# Fitting a minibinder to the mixed surface of a CopC domain

A surface that mixes greasy and polar groups poses a chemical problem. Nonpolar side chains gain from being covered, but polar groups that lose their water need new hydrogen-bond partners in return. The site on this CopC domain-containing protein from Caulobacterales was such a surface, with methionine, phenylalanine and valine set among serines, histidines and charged residues.

Target sequence: MSKILFRAGVGALLAAALVTQASAHAHLVASEPANNAMGAAPKTIALHFSETLMPKFSKIEVSMNGAAVPVKAEIAKDTMTAVPASPFAPGTYQVKWHAVTADSHSVDGTVSFMVH

Starting binder, 94 residues: SELIREVESEDYTLREYEDDEEEDDDGWSYRGLVAFKSSKKDLADRFTDFAVKVIGDRDAIFTETNDDGNILVGIPSTVLEEDFERVVDWLLSQ

Co-folded model of the target and the binder:
């Protein structure tokens, strides 16, 4: 897009645009490992969201080939973390997450990664 | 789950969700979520009590208060549609 559309109200538009996008919906900002990453086994999975989460309403689960992978999950502020009970073996993993914010938004999604 | 209605007032924000076919379900779905401001604890408590009465199951209604005192009340997707409609109608009439 045109810089002019952005520039014309950068302060106000950026605040309005950010408020419209960020405050309207929580969304996943970053994941470690990144979605579809392939590499060494991570020691921790971390998901970072655009807004603060309600821990009792939010959830993260990890599976490998449909089988649950035990993790210790912690949800605080804008972050979900999952630490596996034992190091991830080689294979393809799915991370399923549900994020709920204090303003009643509920969103969900997945992240996949492969360990070799 | 997909947002199908949003009602905002000075006292609360209600969002209604519907399961979609992709599901997921793992039991994490909410039919409705209501965010009350911290100054509206009395309304949140009355809403919760009414919802429990209509639904007949105290453990089905989830609540959490964040550090700012804002209160979230959740009505799970397992609630009968007729009961959910009664609960929402009560809230909208307040």
């Amino acid at each position: 897009m045109s810089k002019i559309l952005f520039r014309a109200g950068v302060g106000a538009l950026l605040a309005a645009a950010l408020v419209t996008q960020a405050s309207a919906h929580a969304h996943l900002v970053a994941s470690e490992p990144a979605n579809n990453a392939m590499g060494a086994a991570p020691k921790t999975i971390a998901l970072h969201f655009s807004e603060t989460l309600m821990p009792k309403f939010s959830k993260i689960e990890v599976s490998m080939n449909g089988a649950a992978v035990p993790v210790k999950a912690e949800i605080a502020k804008d972050t979900m973390t999952a630490v596996p009970a034992s190091p991830f073996a080689p294979g393809t993993y799915q991370v399923k997450w549900h994020a709920v914010t204090a303003d009643s938004h509920s969103v969900d999604g997945t992240v996949s990664f492969m360990v070799h | 789950s997909e947002l199908i209605r949003e009602v905002e007032s000075e006292d609360y924000t209600l969002r209604e969700y519907e399961d979609d076919e992709e599901e997921d379900d793992d039991g994490w779905s909410y039919r409705g979520l209501v965010a009350f401001k911290s100054s509206k604890k009395d309304l949140a408590d009355r809403f919760t009590d009414f919802a429990v009465k209509v639904i007949g199951d105290r453990d089905a209604i989830f609540t959490e208060t964040n550090d700012d005192g804002n209160i979230l009340v959740g009505i799970p997707s397992t609630v009968l549609e007729e009961d959910f409609e009664r609960v929402v109608d009560w809230l909208l009439s307040q």

Every structure and binding outcome described here came from computation, with nothing measured in a laboratory. Each variant was compared with the parent sequence, meaning the best design up to that point. All mutations were in the binder.

## The binder's sheet and a flanking loop

So, the D67E variant versus the parent sequence: the variant was predicted to bind tighter. The mutation lengthened an acidic loop side chain by one methylene group. Neither Asp67 nor Glu67 kept a lasting contact with the target, so the contacts did not explain the gain. D67E was carried forward.

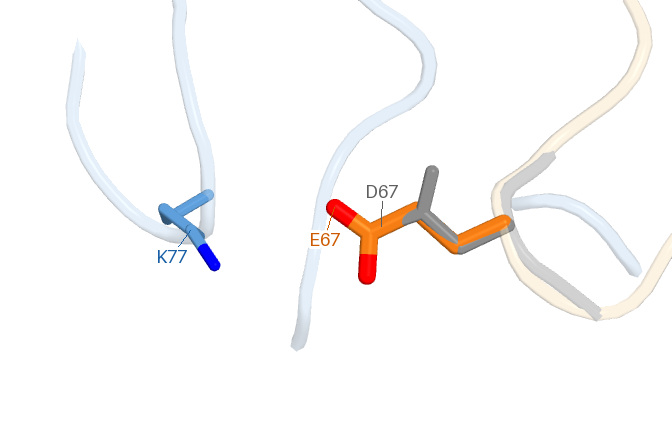
D67E near target Lys77, with the old binder laid onto the new pose; in close-ups the old side chain is gray, the new one orange and target residues blue. In every panel, a dashed line is a polar contact in that particular model; the description keeps to bonds found in a majority of the models.

Consider A35S, which tended to leave predicted binding alone. In strand 3, Ala35 rested against target Asp103. Serine kept that contact and added a hydrogen bond to the backbone of target Ala102, while binder Glu67 formed a salt bridge with target Lys77. These exposed bonds may only have replaced bonds to water. The parent was retained.

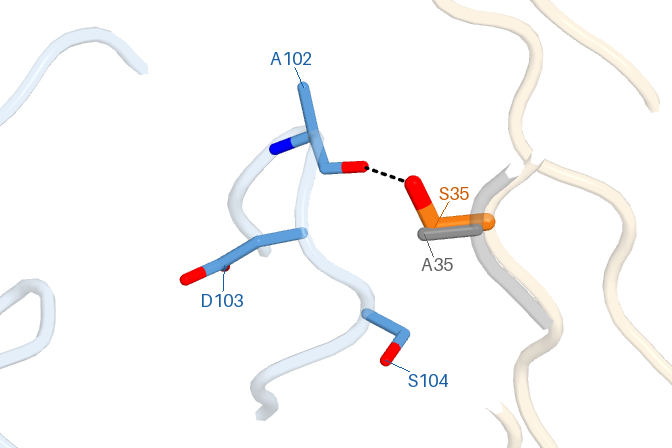
A35S beside target Ala102, Asp103 and Ser104.

Following L33A, the binder was predicted to bind far less tightly. Leu33, also in strand 3, had lain against target Phe57 and Ser104. With alanine, no reliable bound arrangement emerged. Removing most of the side chain probably left a gap beside the phenyl ring, and the mutation was dropped.

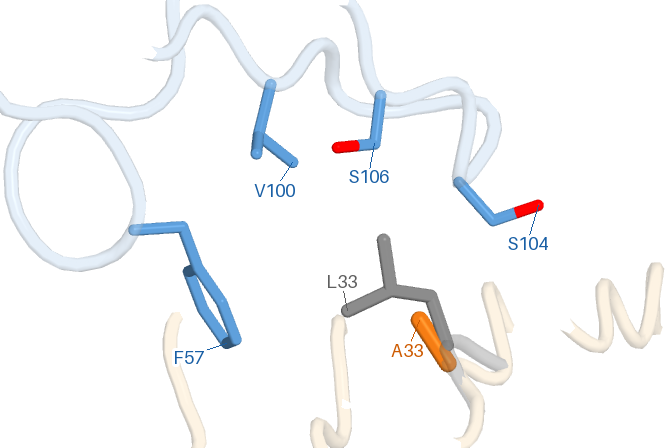
L33A laid onto the earlier pose, with target Phe57, Val100, Ser104 and Ser106.

The E64K variant, set against the parent, was far weaker in predicted binding. Glu64 in strand 4 had nestled against target Met54, Lys56 and Phe57 and hydrogen-bonded to the Lys56 backbone. The lysine variant could not be placed with confidence. Lysine cannot accept a hydrogen bond as a carboxylate does, and its positive charge near target Lys56 probably added to the cost. Glu64 stayed.

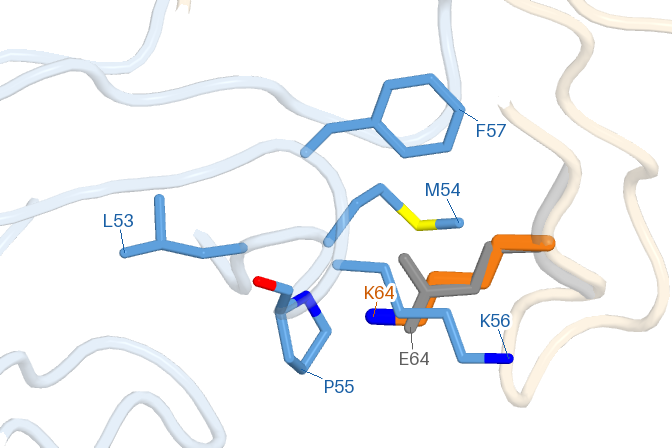
E64K laid onto the earlier pose, with target Met54, Pro55, Lys56 and Phe57.

## The first two strands and the loop beside target Phe57

Consider R15Q, which tended to worsen predicted binding. From strand 2, Arg15 hydrogen-bonded to target Ser104 and the Asp103 backbone, and lay along Ser104 and His105. Glutamine still touched Ser104 and bonded to His105, as did binder Glu6. However, binder Tyr17 traded its packing and backbone bonds for a different hydrogen bond to target Ser106. The shorter, neutral side chain seemed to support this network less well, so arginine was kept.

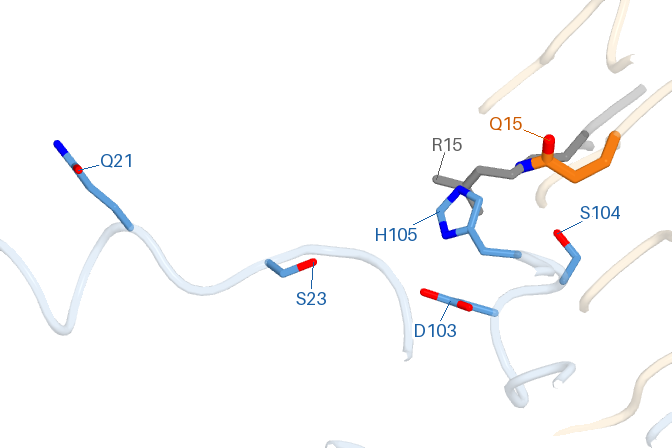
R15Q with target Asp103, Ser104 and His105.

Following E8D and Y30S together, the binder was expected to bind far less tightly. Position 8, in strand 1, had no regular target contact with either acid. In the loop, Tyr30 had leaned on target Phe57, whereas serine made no lasting contact, and the binder settled in a different position. Losing the aromatic ring was the likelier cause, though neither mutation was tested alone. Both were discarded.

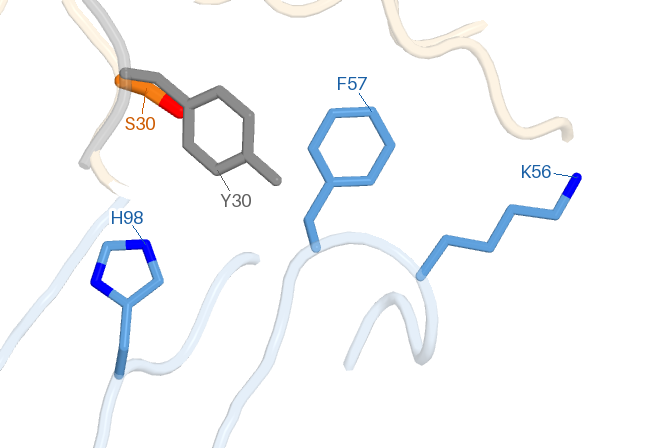
Y30S with target Lys56, Phe57 and His98.

So, the V7F variant versus the parent sequence: the two were predicted to bind about the same. Neither valine nor phenylalanine at this strand 1 position engaged the target consistently. The extra nonpolar surface apparently had nothing to cover, and the parent stood.

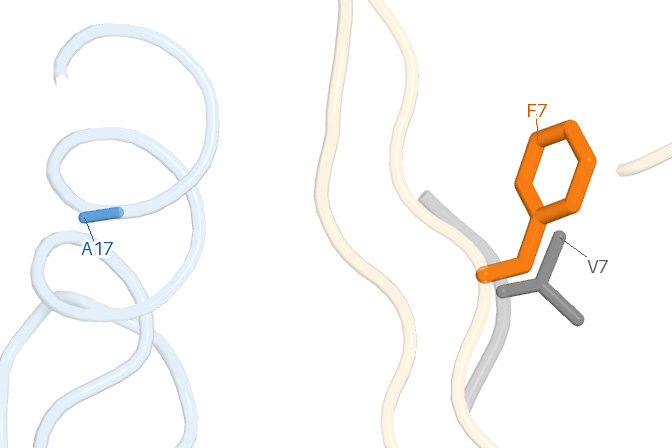
V7F with target Ala17.

Consider Y30W with N70R, a pair that tended to improve predicted binding. Trp30 preserved the contact with target Phe57 using a broader ring, and binder Trp28 now reached Phe57 too. In strand 5, Asn70 had made no persistent contact, while Arg70 just grazed target Ala102 and Asp103. Fuller aromatic cover of Phe57 would fit both this result and the serine variant, but the credit could not be divided. Both mutations entered the parent sequence.

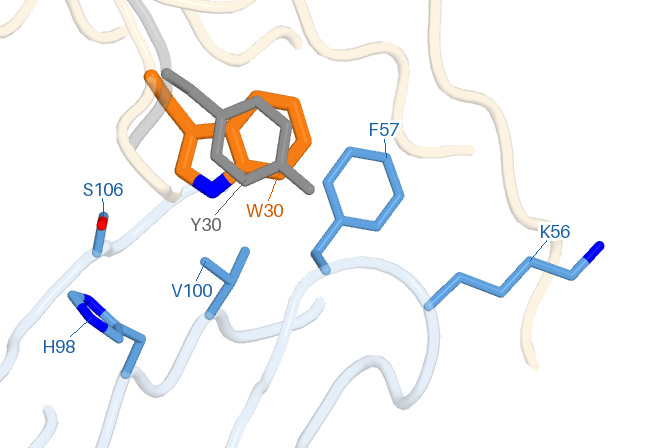
Y30W with target Lys56, Phe57, His98, Val100 and Ser106.

## Around target Phe57 and the Ser104 strand

Following V73F, the binder was predicted to hold the target far less tightly. Valine and phenylalanine at this strand 5 position each only brushed target Phe57, and binder Arg15 lost its packing against target Ser104. The contacts explained little of so large a drop, though the bulky ring may have disturbed the binder's own fold. Val73 remained.

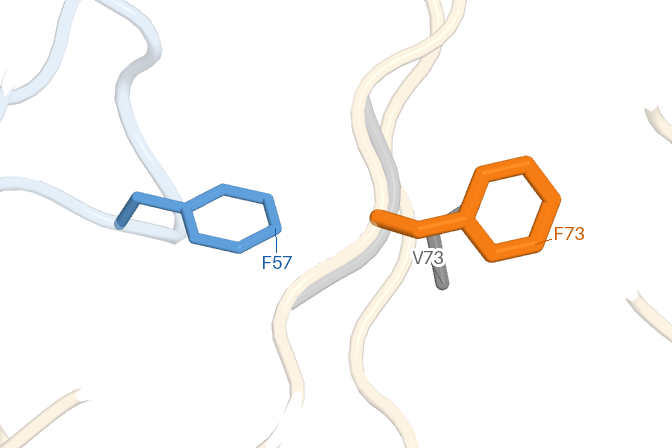
V73F with target Phe57.

The variant carrying V34I and L72A, compared with the parent, was far weaker in predicted binding. Position 34 in strand 3 skimmed target Ser104 before and after. Leu72 in strand 5 had spanned target Met54, Phe57 and Ser104, but alanine no longer reached Ser104. Binder Arg15 and Tyr17 also lost bonds to that serine, although binder Asn66 and Arg70 gained contacts with target Ala102 and Asp103, respectively. Shrinking the leucine plausibly loosened the interface, but V34I could have contributed. Neither was kept.

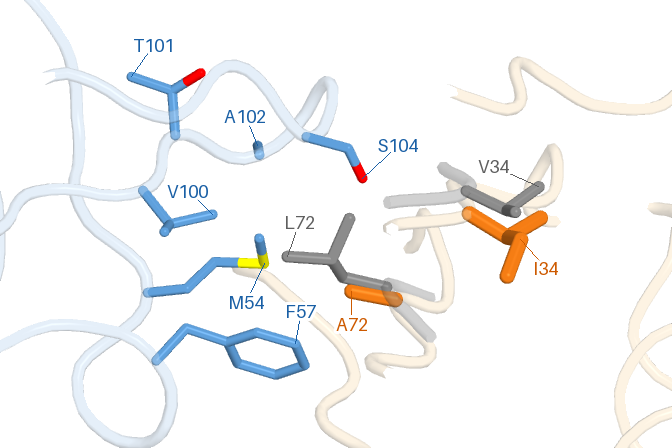
L72A and V34I with target Met54, Phe57, Val100 and Ser104.

Consider Y17D, which tended to worsen predicted binding greatly. Tyr17 in strand 2 had rested on target Ser106 and hydrogen-bonded to the backbone of Ser104 and Ser106. Aspartate did neither, and the binder moved, separating its Trp28 from target Phe57 and its Leu33 from target Val100. The short acid presumably could replace neither the ring nor the reach of its hydroxyl. The mutation was set aside.

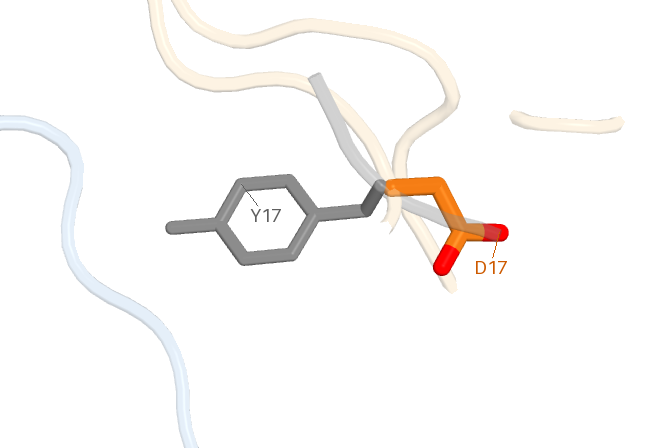
Y17D, with the old binder laid onto the new pose and no target residue close enough to be drawn.

Following Y17F and D26K, the binder was expected to bind less tightly. Phe17 still lay against target Ser106 but lacked the hydroxyl for the backbone bonds. In the loop, Asp26 had formed a salt bridge with target Lys96 and a hydrogen bond with His98, despite sitting near the like-charged Glu61. Lys26 lost these contacts. Binder Arg70 gained a salt bridge to target Asp103, while binder Leu33 left target Val100. Keeping the ring may explain the milder loss than with Y17D, but either mutation could have caused the decline. The parent was unchanged.

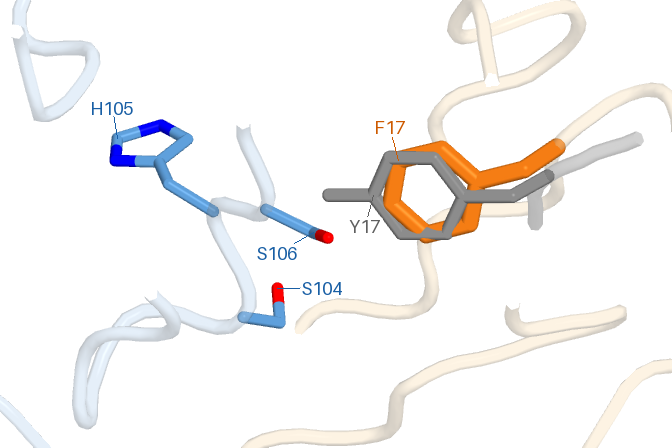
Y17F with target Ser104, His105 and Ser106.

## The Met54 patch and the polar rim

So, the L72Q variant versus the parent sequence: the variant was predicted to bind far more weakly. Glutamine is similar to leucine in size, yet with it in place of the leucine bridging target Met54, Phe57 and Ser104, no dependable complex was obtained. Together with the alanine variant, this suggested a need for both bulk and nonpolar character. Leu72 stayed.

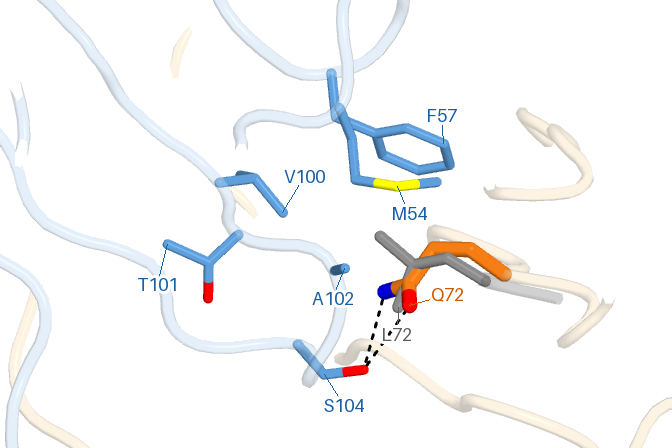
L72Q with target Met54, Phe57, Val100 and Ser104.

Consider N66L, which tended to weaken predicted binding sharply. Both side chains at this strand 4 position touched target Met54, so leucine might have seemed a natural match. Yet binder Arg15, Tyr17 and Leu33 all lost contacts with target Ser104, and Leu33 met Ser106 instead. The change appeared to unsettle the fit across the sheet, and asparagine was retained.

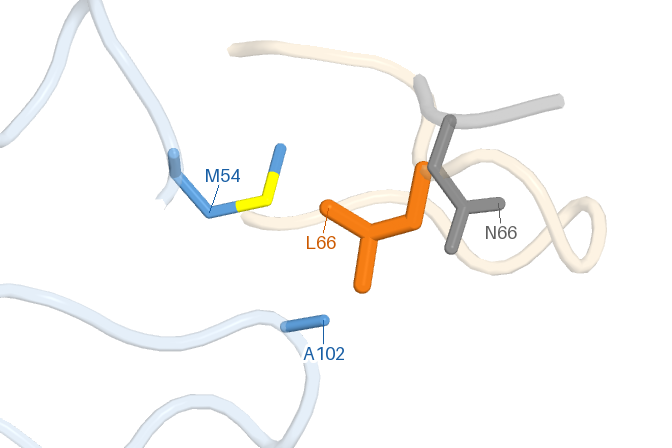
N66L with target Met54 and Ala102, the old binder laid onto the new pose.

Following T13I, the binder was predicted to bind more tightly. Position 13 in strand 2 hydrogen-bonded to target Ser104 through its own backbone, both before and after, so the contacts offered no explanation. Isoleucine suits a strand and may have steadied this one. T13I was carried forward.

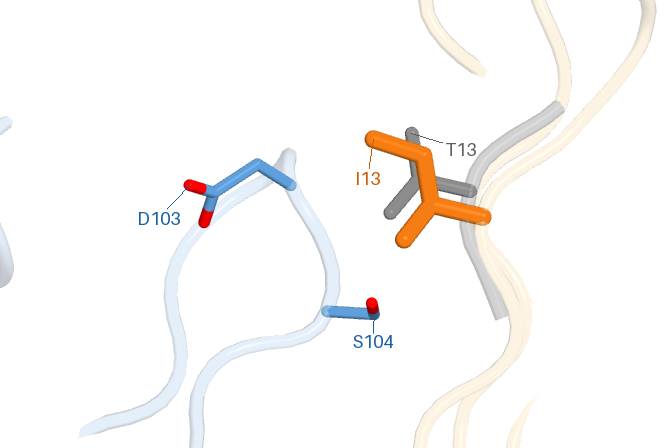
T13I with target Asp103 and Ser104.

The D24N variant and the parent sequence were predicted to bind about equally. The backbone of loop residue Asp24 had hydrogen-bonded to target Lys96, whereas Asn24 made no lasting contact. That peripheral bond evidently counted for little, and the parent was kept.

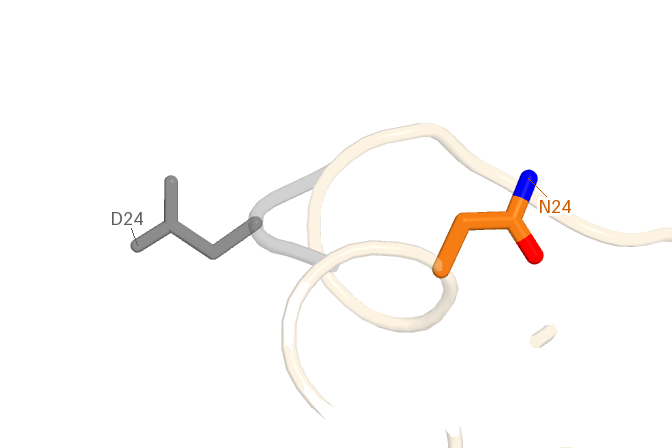
D24N, with the old binder laid onto the new pose and no target residue near enough to be drawn.

## What this target wants from a binder

The best design combined D67E, Y30W, N70R and T13I. It was predicted to bind far better than the starting binder, with a confidently modelled interface.

Final sequence: SELIREVESEDYILREYEDDEEEDDDGWSWRGLVAFKSSKKDLADRFTDFAVKVIGDRDAIFTETNEDGRILVGIPSTVLEEDFERVVDWLLSQ

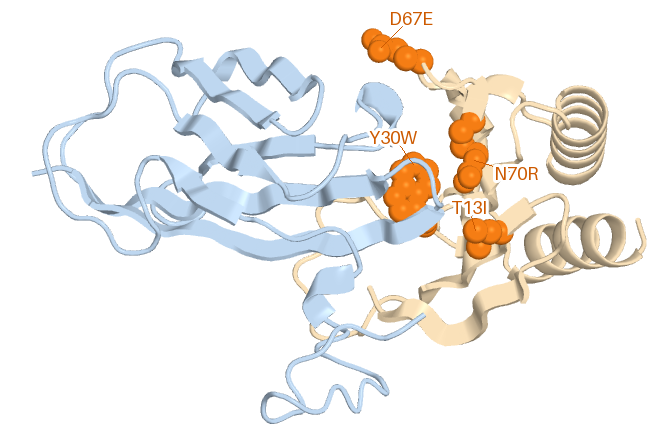
The final complex, with the target pale blue, the binder pale orange and side chains that differ from the start as orange spheres.

The predictions favored close nonpolar cover of target Phe57 and its neighbors Met54 and Val100. That meant leucines at binder positions 33 and 72 and a large aromatic at 30, with Trp28 and Phe62 completing the cluster. Glu64 bordered this patch and bonded to the backbone of target Lys56.

Along target Asp103 to Ser106, they favored long hydrogen-bonding side chains, namely binder Arg15 and Tyr17. Contacts with target Ser104 weakened in several poorer variants. Binder Asp26 complemented target Lys96 and His98, though its contribution was never isolated. Ile13 and Glu67 were preferred for reasons the contacts did not reveal, and Arg70 only in company with Trp30.

The predictions argued against shrinking the central nonpolar side chains, making position 72 polar, reversing the charge at 64, or placing a short acid at 17. Added hydrophobicity was no general remedy, since leucine at 66 and phenylalanine at 73 were both strongly disfavored. The preferred binder covered the target's greasy patch while keeping its hydrogen bonds to the neighboring strand in place.